# Recognition of a HIT domain by a minibinder

The target is a HIT (histidine triad) domain-containing protein from Bacillales, and the sequence shown may be just one domain of it. The binder is an 80-residue miniprotein with three helices.

Target sequence: MEQVEKCLICEKHRLVNHDAFLYKSNYWFLYAGPFDSQVLGYIYLEPIRHVEEWQSFSAEELEEMTIILPMLEKVLRKISKLERLYTVTISEAVRHLHIHLIPRYQNQEKKGIALIEQATQQKPDAIEFDHSSYYEFVSHLKREIAVEYSLVEGKSS

Starting binder: NDEARREFLRLARIYLEAKNRSDSEDGPEYLKYSDYQLDKAEDILTEIREILKENKIEDEDVKDKVDRLAGRFLMIFIPI

A model of the two together, with the target as the first chain:
Amino acid sequence: MEQVEKCLICEKHRLVNHDAFLYKSNYWFLYAGPFDSQVLGYIYLEPIRHVEEWQSFSAEELEEMTIILPMLEKVLRKISKLERLYTVTISEAVRHLHIHLIPRYQNQEKKGIALIEQATQQKPDAIEFDHSSYYEFVSHLKREIAVEYSLVEGKSS
Amino acid sequence: NDEARREFLRLARIYLEAKNRSDSEDGPEYLKYSDYQLDKAEDILTEIREILKENKIEDEDVKDKVDRLAGRFLMIFIPI
């Protein structure tokens, strides 16, 4: 009975190799969202520590999140036609708190709740890009996050 | 490789719990997974099991393959 309470996100964090890995800061992991969501630039922002409630974060964890969120928006706007960055936190099936960052691009017809449902439930209407394009975007995003985070960290130190 | 076998068993339990929740008439729909997602997860488990059955060699290549498959498996179930 107790064995089924193991955290999926903690398990993912222990993996040495993960094709969707983007970045690890002092307190947060960043992963690209899955191919089946069909949203380029979808990001999971996950605390390294198993935290289930906003009130349980340390000040240092929260301060770093305030740096990371604007940085990610800047990166996505730099490499794409970003118009809105949705932030969604539910964490019901997986209690380890995680933030879905779901970009909505200029001239994109699917918006709001419909886009959030597509992304989080991995139920796209159609396949708009192949795996090669997905991994190219993930690689580009990974490089740009590393560059931009080093600039932000230099300012805050 | 005992660590990889234990990992496989952990993923199998995760799959069974997800399937049971999704097959249940109880609970909110947004916590349920489609047959497509569950089938993909099962296929990944099968692939891991085959790797573990065929390899008696304890090397980095087996761990790398299992890790990458585990990563794809876990991403199926984390979006909620």

The target site includes a helical stretch bearing L8, I9, E11 and K12, the loop from L15 to D19, strand residues Y44, E46 and H100, and a second loop from I90 to H98. Target D36 and T120 to Q122 also contribute. The binder approaches mainly with helix 3 and its C-terminal tail.

All structures and binding effects described here are computed, not measured. Each step mutates the incumbent, the best design so far, and is compared with it.

## 1. K63L and G71K

The calculation strongly disfavors K63L with G71K. In the incumbent, these helix 3 residues only graze the target, K63 at V16 and G71 at L15 and H18. The variant has no reliable pose, so its contacts cannot be read. A lysine may be hard to fit where glycine lies against the target, but either mutation could be responsible.

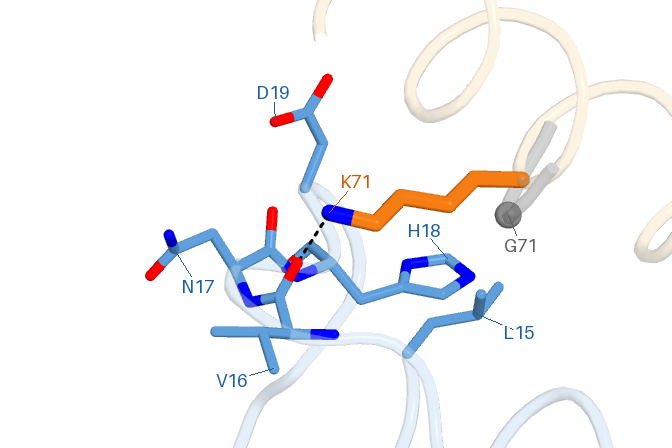
Binder mutation G71K beside target L15 to D19, with the old side chain in gray, the new one in orange and target residues in blue. These views use one predicted model apiece and draw its polar contacts as dashes; only those that persist from model to model count as bonds in the text.

## 2. K40N and G71Y

With K40N and G71Y, computed binding goes down. The tyrosine packs against target K12, L15, H18, A20 and Y31, while binder M75 loses contact with target H18. On helix 2, asparagine gives up the salt bridge from K40 to target D36. The tyrosine's added contacts evidently do not guarantee a gain, and the cost could lie in crowding, the lost charge pair or both.

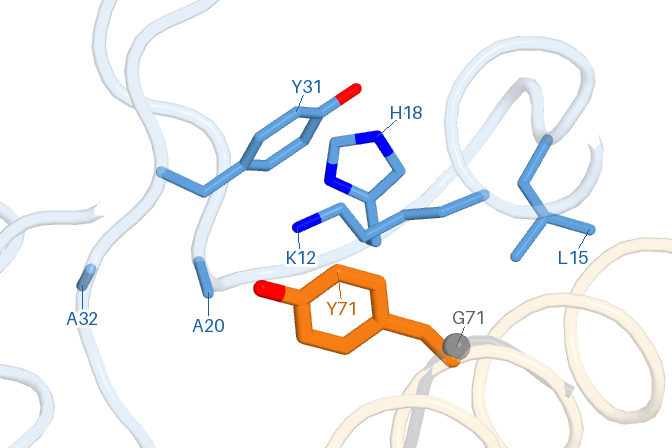
Binder mutation G71Y with target K12, L15, H18, A20 and Y31.

## 3. Y30D and L74R

The modelled interface deteriorates sharply under Y30D and L74R. No dependable pose emerges. Previously, loop residue Y30 lightly brushed target I90, E92 and Q121, and L74 on helix 3 packed against target L8, E11 and K12. Arginine may disrupt that nonpolar packing, and aspartate may be repelled by target E92, but the two effects are not separated.

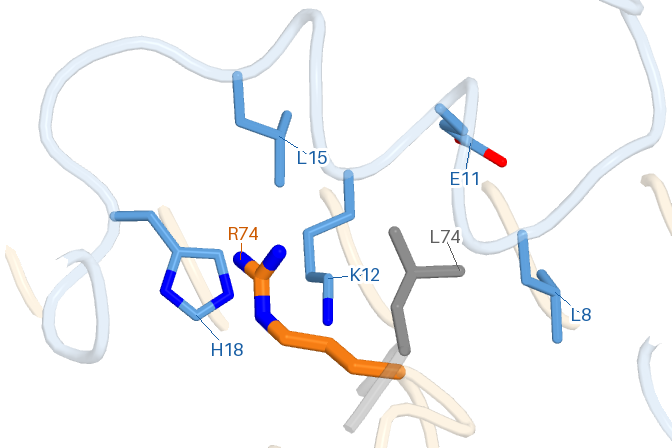
Binder mutation L74R with target L8, E11, K12, L15 and H18.

## 4. R10F

R10F is favored by the calculation and enters the incumbent. On helix 1, arginine packed against target E11 and formed a salt bridge with it. Phenylalanine keeps the packing and extends it to target K6 and L8. Lysine and glutamate have nonpolar stems, and covering these with a ring plausibly repays the loss of a charge pair.

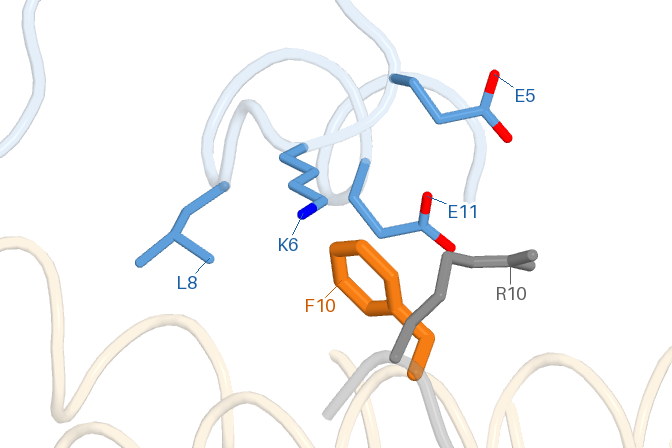
Binder mutation R10F with target E5, K6, L8 and E11.

## 5. K40W

Computed binding falls steeply with K40W. The helix 2 lysine formed a salt bridge with target D36, and the tryptophan variant cannot be placed with confidence. Here one mutation accounts for the result. Together with step 2, it suggests that position 40 needs its positive charge, although tryptophan's bulk may also matter.

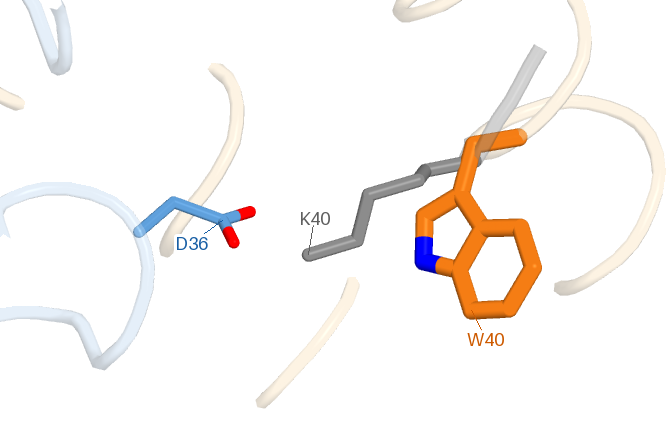
Binder mutation K40W beside target D36.

## 6. D67I and I78F

D67I and I78F, both on helix 3, are heavily disfavored by the calculation. Isoleucine at 67 still packs against target L15 but cannot make aspartate's hydrogen bond to the backbone of target V16. I78 nestled among target L8, I9, K12 and H98, whereas phenylalanine packs only against target Y44. The ring seems a poor match for this recess, though the lost hydrogen bond may share the blame.

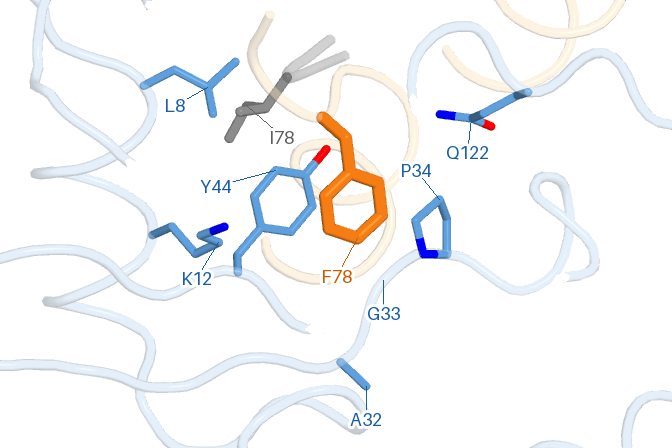
Binder mutation I78F with target L8, K12, P34, Y44 and Q122.

## 7. R13E and I80Q

The modelled interface improves with R13E and I80Q, and both are carried forward. On helix 1, R13 scarcely reached target K6, a like charge, and glutamate now forms a salt bridge with it. At the C-terminus, glutamine retains isoleucine's packing on target I90 and its backbone pairing with target S91. It loses contacts with target T120 and H98 but adds backbone pairing with target E92. Either the charge match or the adjusted tail could supply the gain.

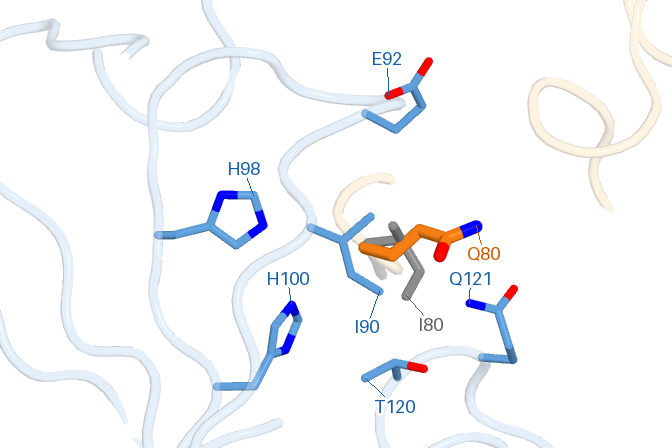
Binder mutation I80Q with target I90, E92, H98, H100 and T120.

## 8. I14F and R68N

Introducing I14F and R68N lowers computed binding. Position 14 on helix 1 packs against target L8 with either side chain. On helix 3, R68 lay against target N17 and D19 and formed a salt bridge with D19, while the shorter, neutral asparagine makes only glancing contact with that loop. This loss is the likelier cause, though it is not tested alone.

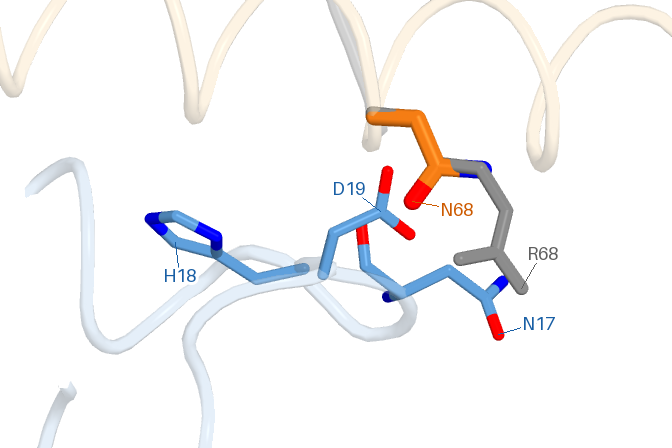
Binder mutation R68N beside target N17, H18 and D19.

## 9. Q37V and R68H

Under Q37V and R68H, the modelled interface deteriorates greatly. Valine on helix 2 gives up only a faint contact with target Q121. Histidine still packs against target N17 but loses the salt bridge to target D19, and binder E7, F10 and D67 also shed packing contacts. As in step 8, the pattern suggests that arginine's reach and charge suit this acidic spot.

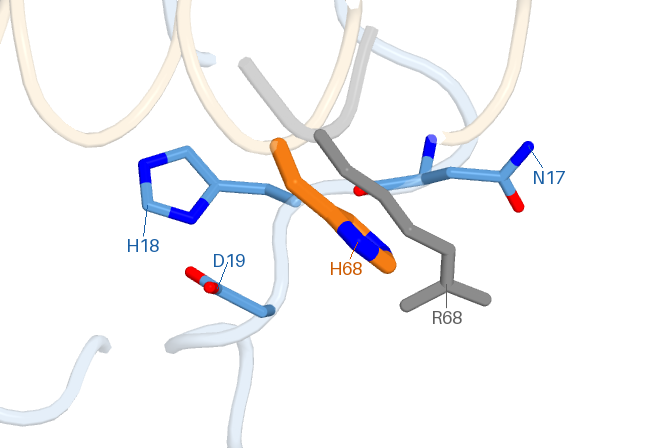
Binder mutation R68H beside target N17, H18 and D19.

## 10. D67Y and I78F

D67Y with I78F sends computed binding far down. Tyrosine keeps contact with target L15 but lacks the hydrogen bond to target V16. Phenylalanine packs only against target L8, where the incumbent's I78 also reaches target I9, V94 and H98. Binder Q80 loses its contacts with target I90 and S91, so the ring may be displacing the tail. As in step 6, positions 67 and 78 change together and cannot be judged separately.

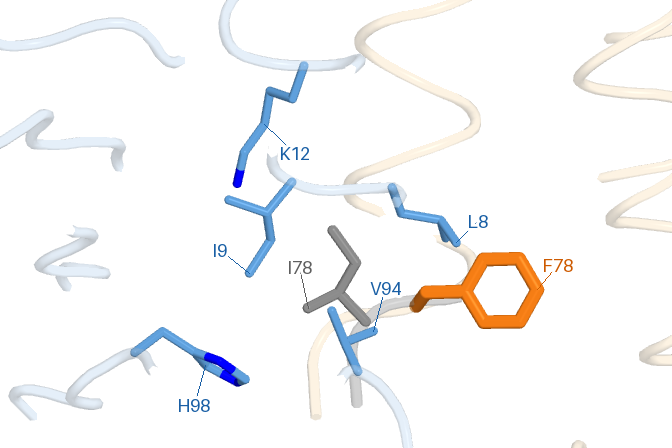
Binder mutation I78F with target L8, I9, K12, V94 and H98.

## 11. I14N and I78R

The calculation disfavors I14N with I78R. Asparagine maintains contact with target L8. Arginine packs against target Y44 and forms a salt bridge with target E46, but it abandons isoleucine's nonpolar contacts and lies near the positive charge of target K12. Binder M75 also loses its packing on target K12 and Y44. The new salt bridge appears insufficient to offset these changes.

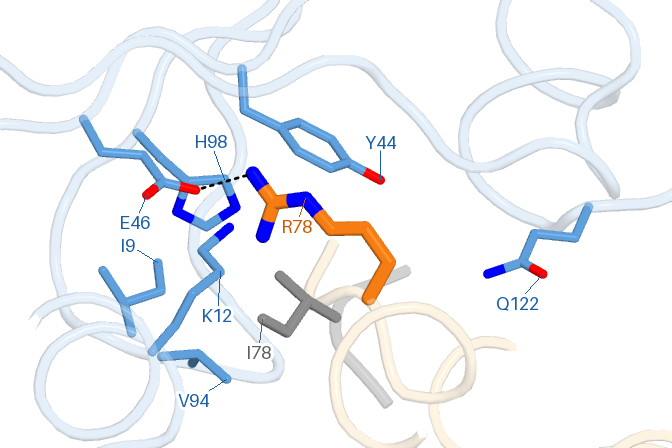
Binder mutation I78R with target I9, K12, Y44, E46, V94 and H98.

## 12. D67E

With D67E, the modelled interface deteriorates. Aspartate packed against target L15 and hydrogen-bonded to the backbone of target V16. Glutamate, one methylene longer, instead packs against V16 and hydrogen-bonds to the backbone and side chain of target N17. Since charge is preserved, the fit to this loop probably depends on side-chain length as well.

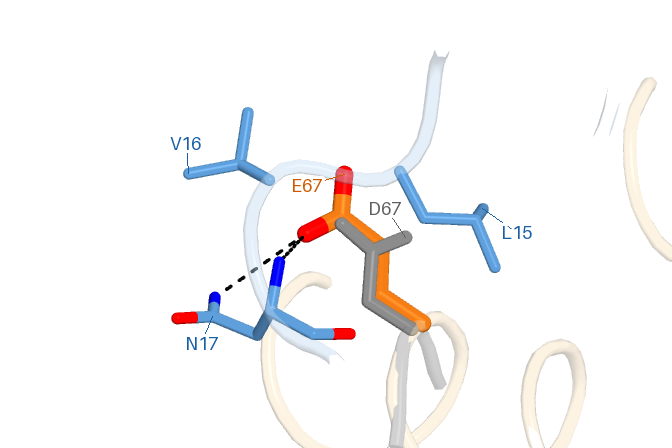
Binder mutation D67E beside target L15, V16 and N17.

## 13. I57K and D67E

Computed binding drops with I57K and D67E. Loop position 57 has no lasting target contact in either form. Glutamate hydrogen-bonds to target V16 and N17, but again loses the packing on target L15. The result agrees with step 12: additional hydrogen bonds do not appear to replace the close fit of aspartate.

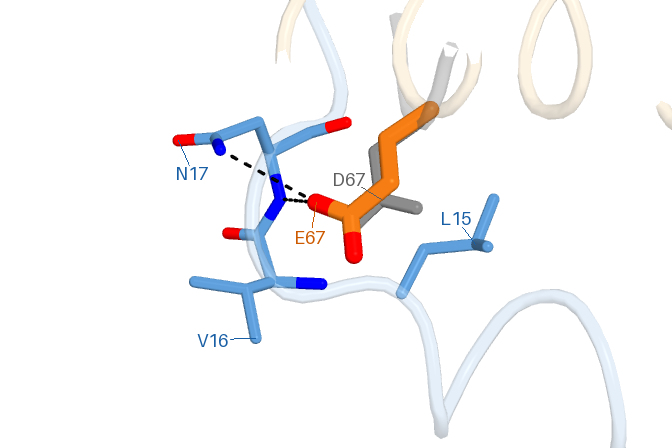
Binder mutation D67E, here accompanying I57K, beside target L15, V16 and N17.

## 14. M75D

M75D leaves computed binding about level, and the incumbent stays. On helix 3, methionine packed against target K12, G33, P34 and Y44. Aspartate instead forms a salt bridge with target K12 and a hydrogen bond to target H18, while the backbone bond to target Q122 persists. Nonpolar packing and polar pairing seem to be of similar value here.

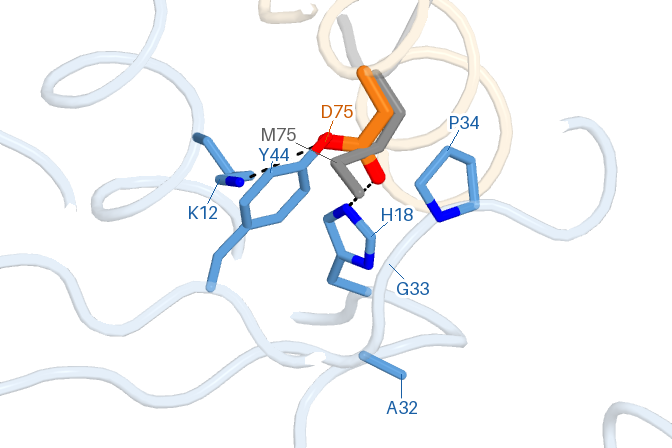
Binder mutation M75D with target K12, H18, G33, P34 and Y44.

## 15. E13D

The modelled interface is essentially unchanged by E13D, which is not retained. Both acids form a salt bridge with target K6. In contrast to position 67, length matters little, perhaps because a flexible lysine can adjust to its partner while a loop backbone cannot so easily.

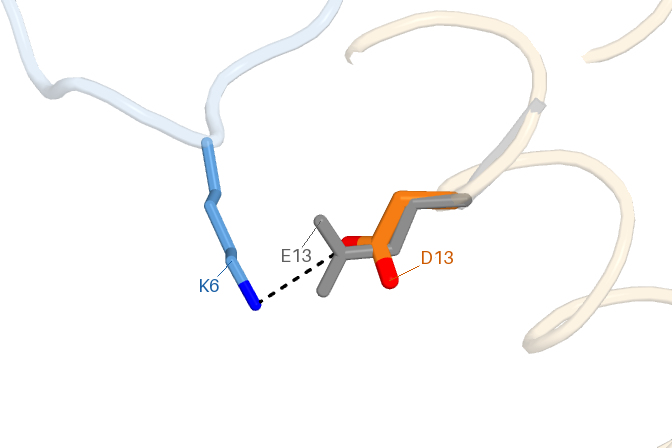
Binder mutation E13D beside target K6.

## 16. M75K and Q80N

M75K with Q80N is strongly disfavored by the calculation. The pose becomes too uncertain to interpret. Lysine would bring a positive charge to where methionine lay against target K12, and asparagine shortens the residue that packed on target I90 and paired with the backbone of target S91 and E92. Repulsion at 75 would fit the tolerance for aspartate there, but remains an inference.

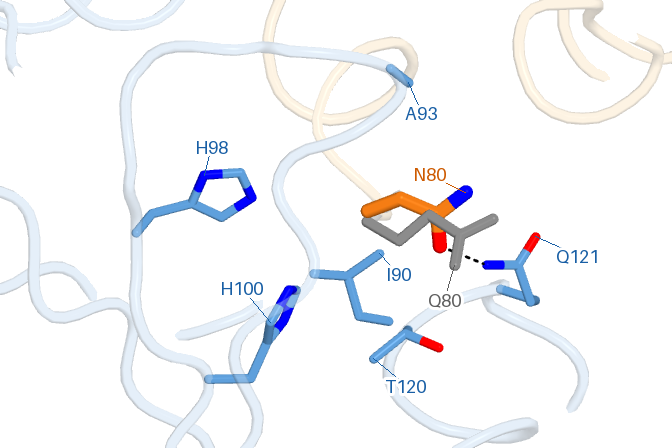
Binder mutation Q80N with target I90, A93, H98, H100 and T120.

## 17. E7M and I78T

E7M and I78T together reduce computed binding. Methionine on helix 1 keeps the packing on target E11 and removes a like-charge contact with it. Threonine retains contact with target I9 and the backbone hydrogen bond to target Y44, but no longer packs against target L8, V94 or H98. A smaller, more polar side chain probably underfills the recess, and any benefit at position 7 is hidden.

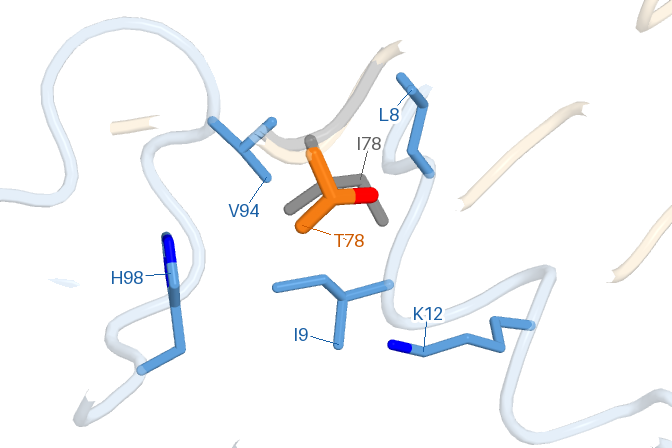
Binder mutation I78T with target L8, I9, K12, V94 and H98.

## 18. M75D and P79G

With M75D and P79G, computed binding goes up, and both mutations join the incumbent. Aspartate again pairs with target K12 and H18. Tail position 79 touches the target only lightly, near H100 and T120, as either proline or glycine. Its neighbors shift, however: the backbone hydrogen bond of binder I78 moves from target Y44 to H98, binder Q80 gains backbone pairing with target A93, and binder F77 packs against target L8.

Because M75D alone makes little difference, the gain points to P79G, by itself or in combination with the aspartate. Glycine may free the tail to settle against the target.

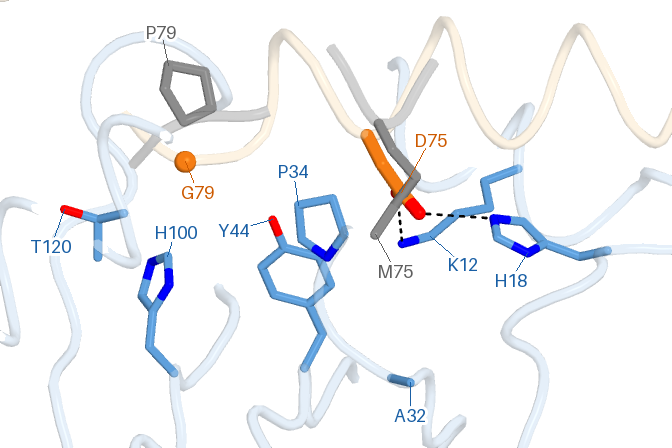
Binder mutations M75D and P79G with target K12, H18, P34, Y44, H100 and T120.

## The resulting design

The best design overall carries R10F, R13E, M75D, P79G and I80Q. The calculation favors it by a wide margin over the start, and its interface is predicted with confidence.

Final binder: NDEARREFLFLAEIYLEAKNRSDSEDGPEYLKYSDYQLDKAEDILTEIREILKENKIEDEDVKDKVDRLAGRFLDIFIGQ

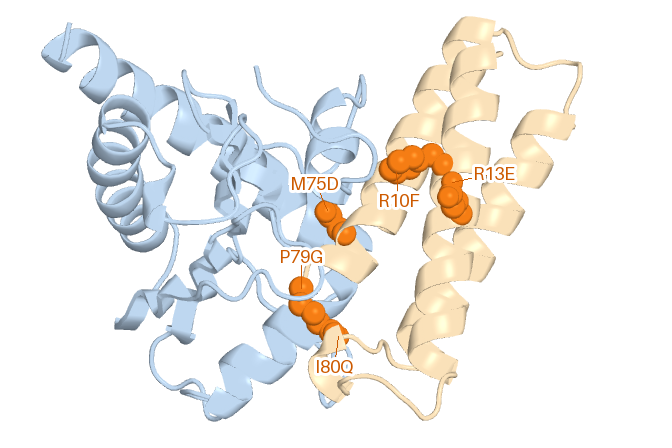
The whole final complex, with the target in pale blue, the binder in pale orange and side chains that differ from the start as orange spheres.

## What the target wants

The predictions favor a binder whose helix 3 lies along the target, with isoleucine at 78 in the recess by target I9, K12, Y44 and H98, and leucine at 74 against target L8, E11 and K12. The tail pairs with the backbone of target E92 and A93, and does best with G79 and Q80 in the combinations tried. On helix 1, an aromatic ring at 10 is preferred to arginine.

The favored polar contacts join binder K40 to target D36, binder R68 to target D19, and either acid at binder position 13 to target K6. Position 67 prefers the short reach of aspartate toward the backbone of target V16. Position 75 accepts methionine or aspartate beside target K12, with aspartate accompanying G79 in the best design.

The calculations argue against tryptophan at 40 and glutamate at 67, each tested alone. Evidence from paired mutations also cautions against large residues at 71, positive charge at 74 or 75, loss of arginine at 68, and aromatic, charged or smaller polar replacements for I78.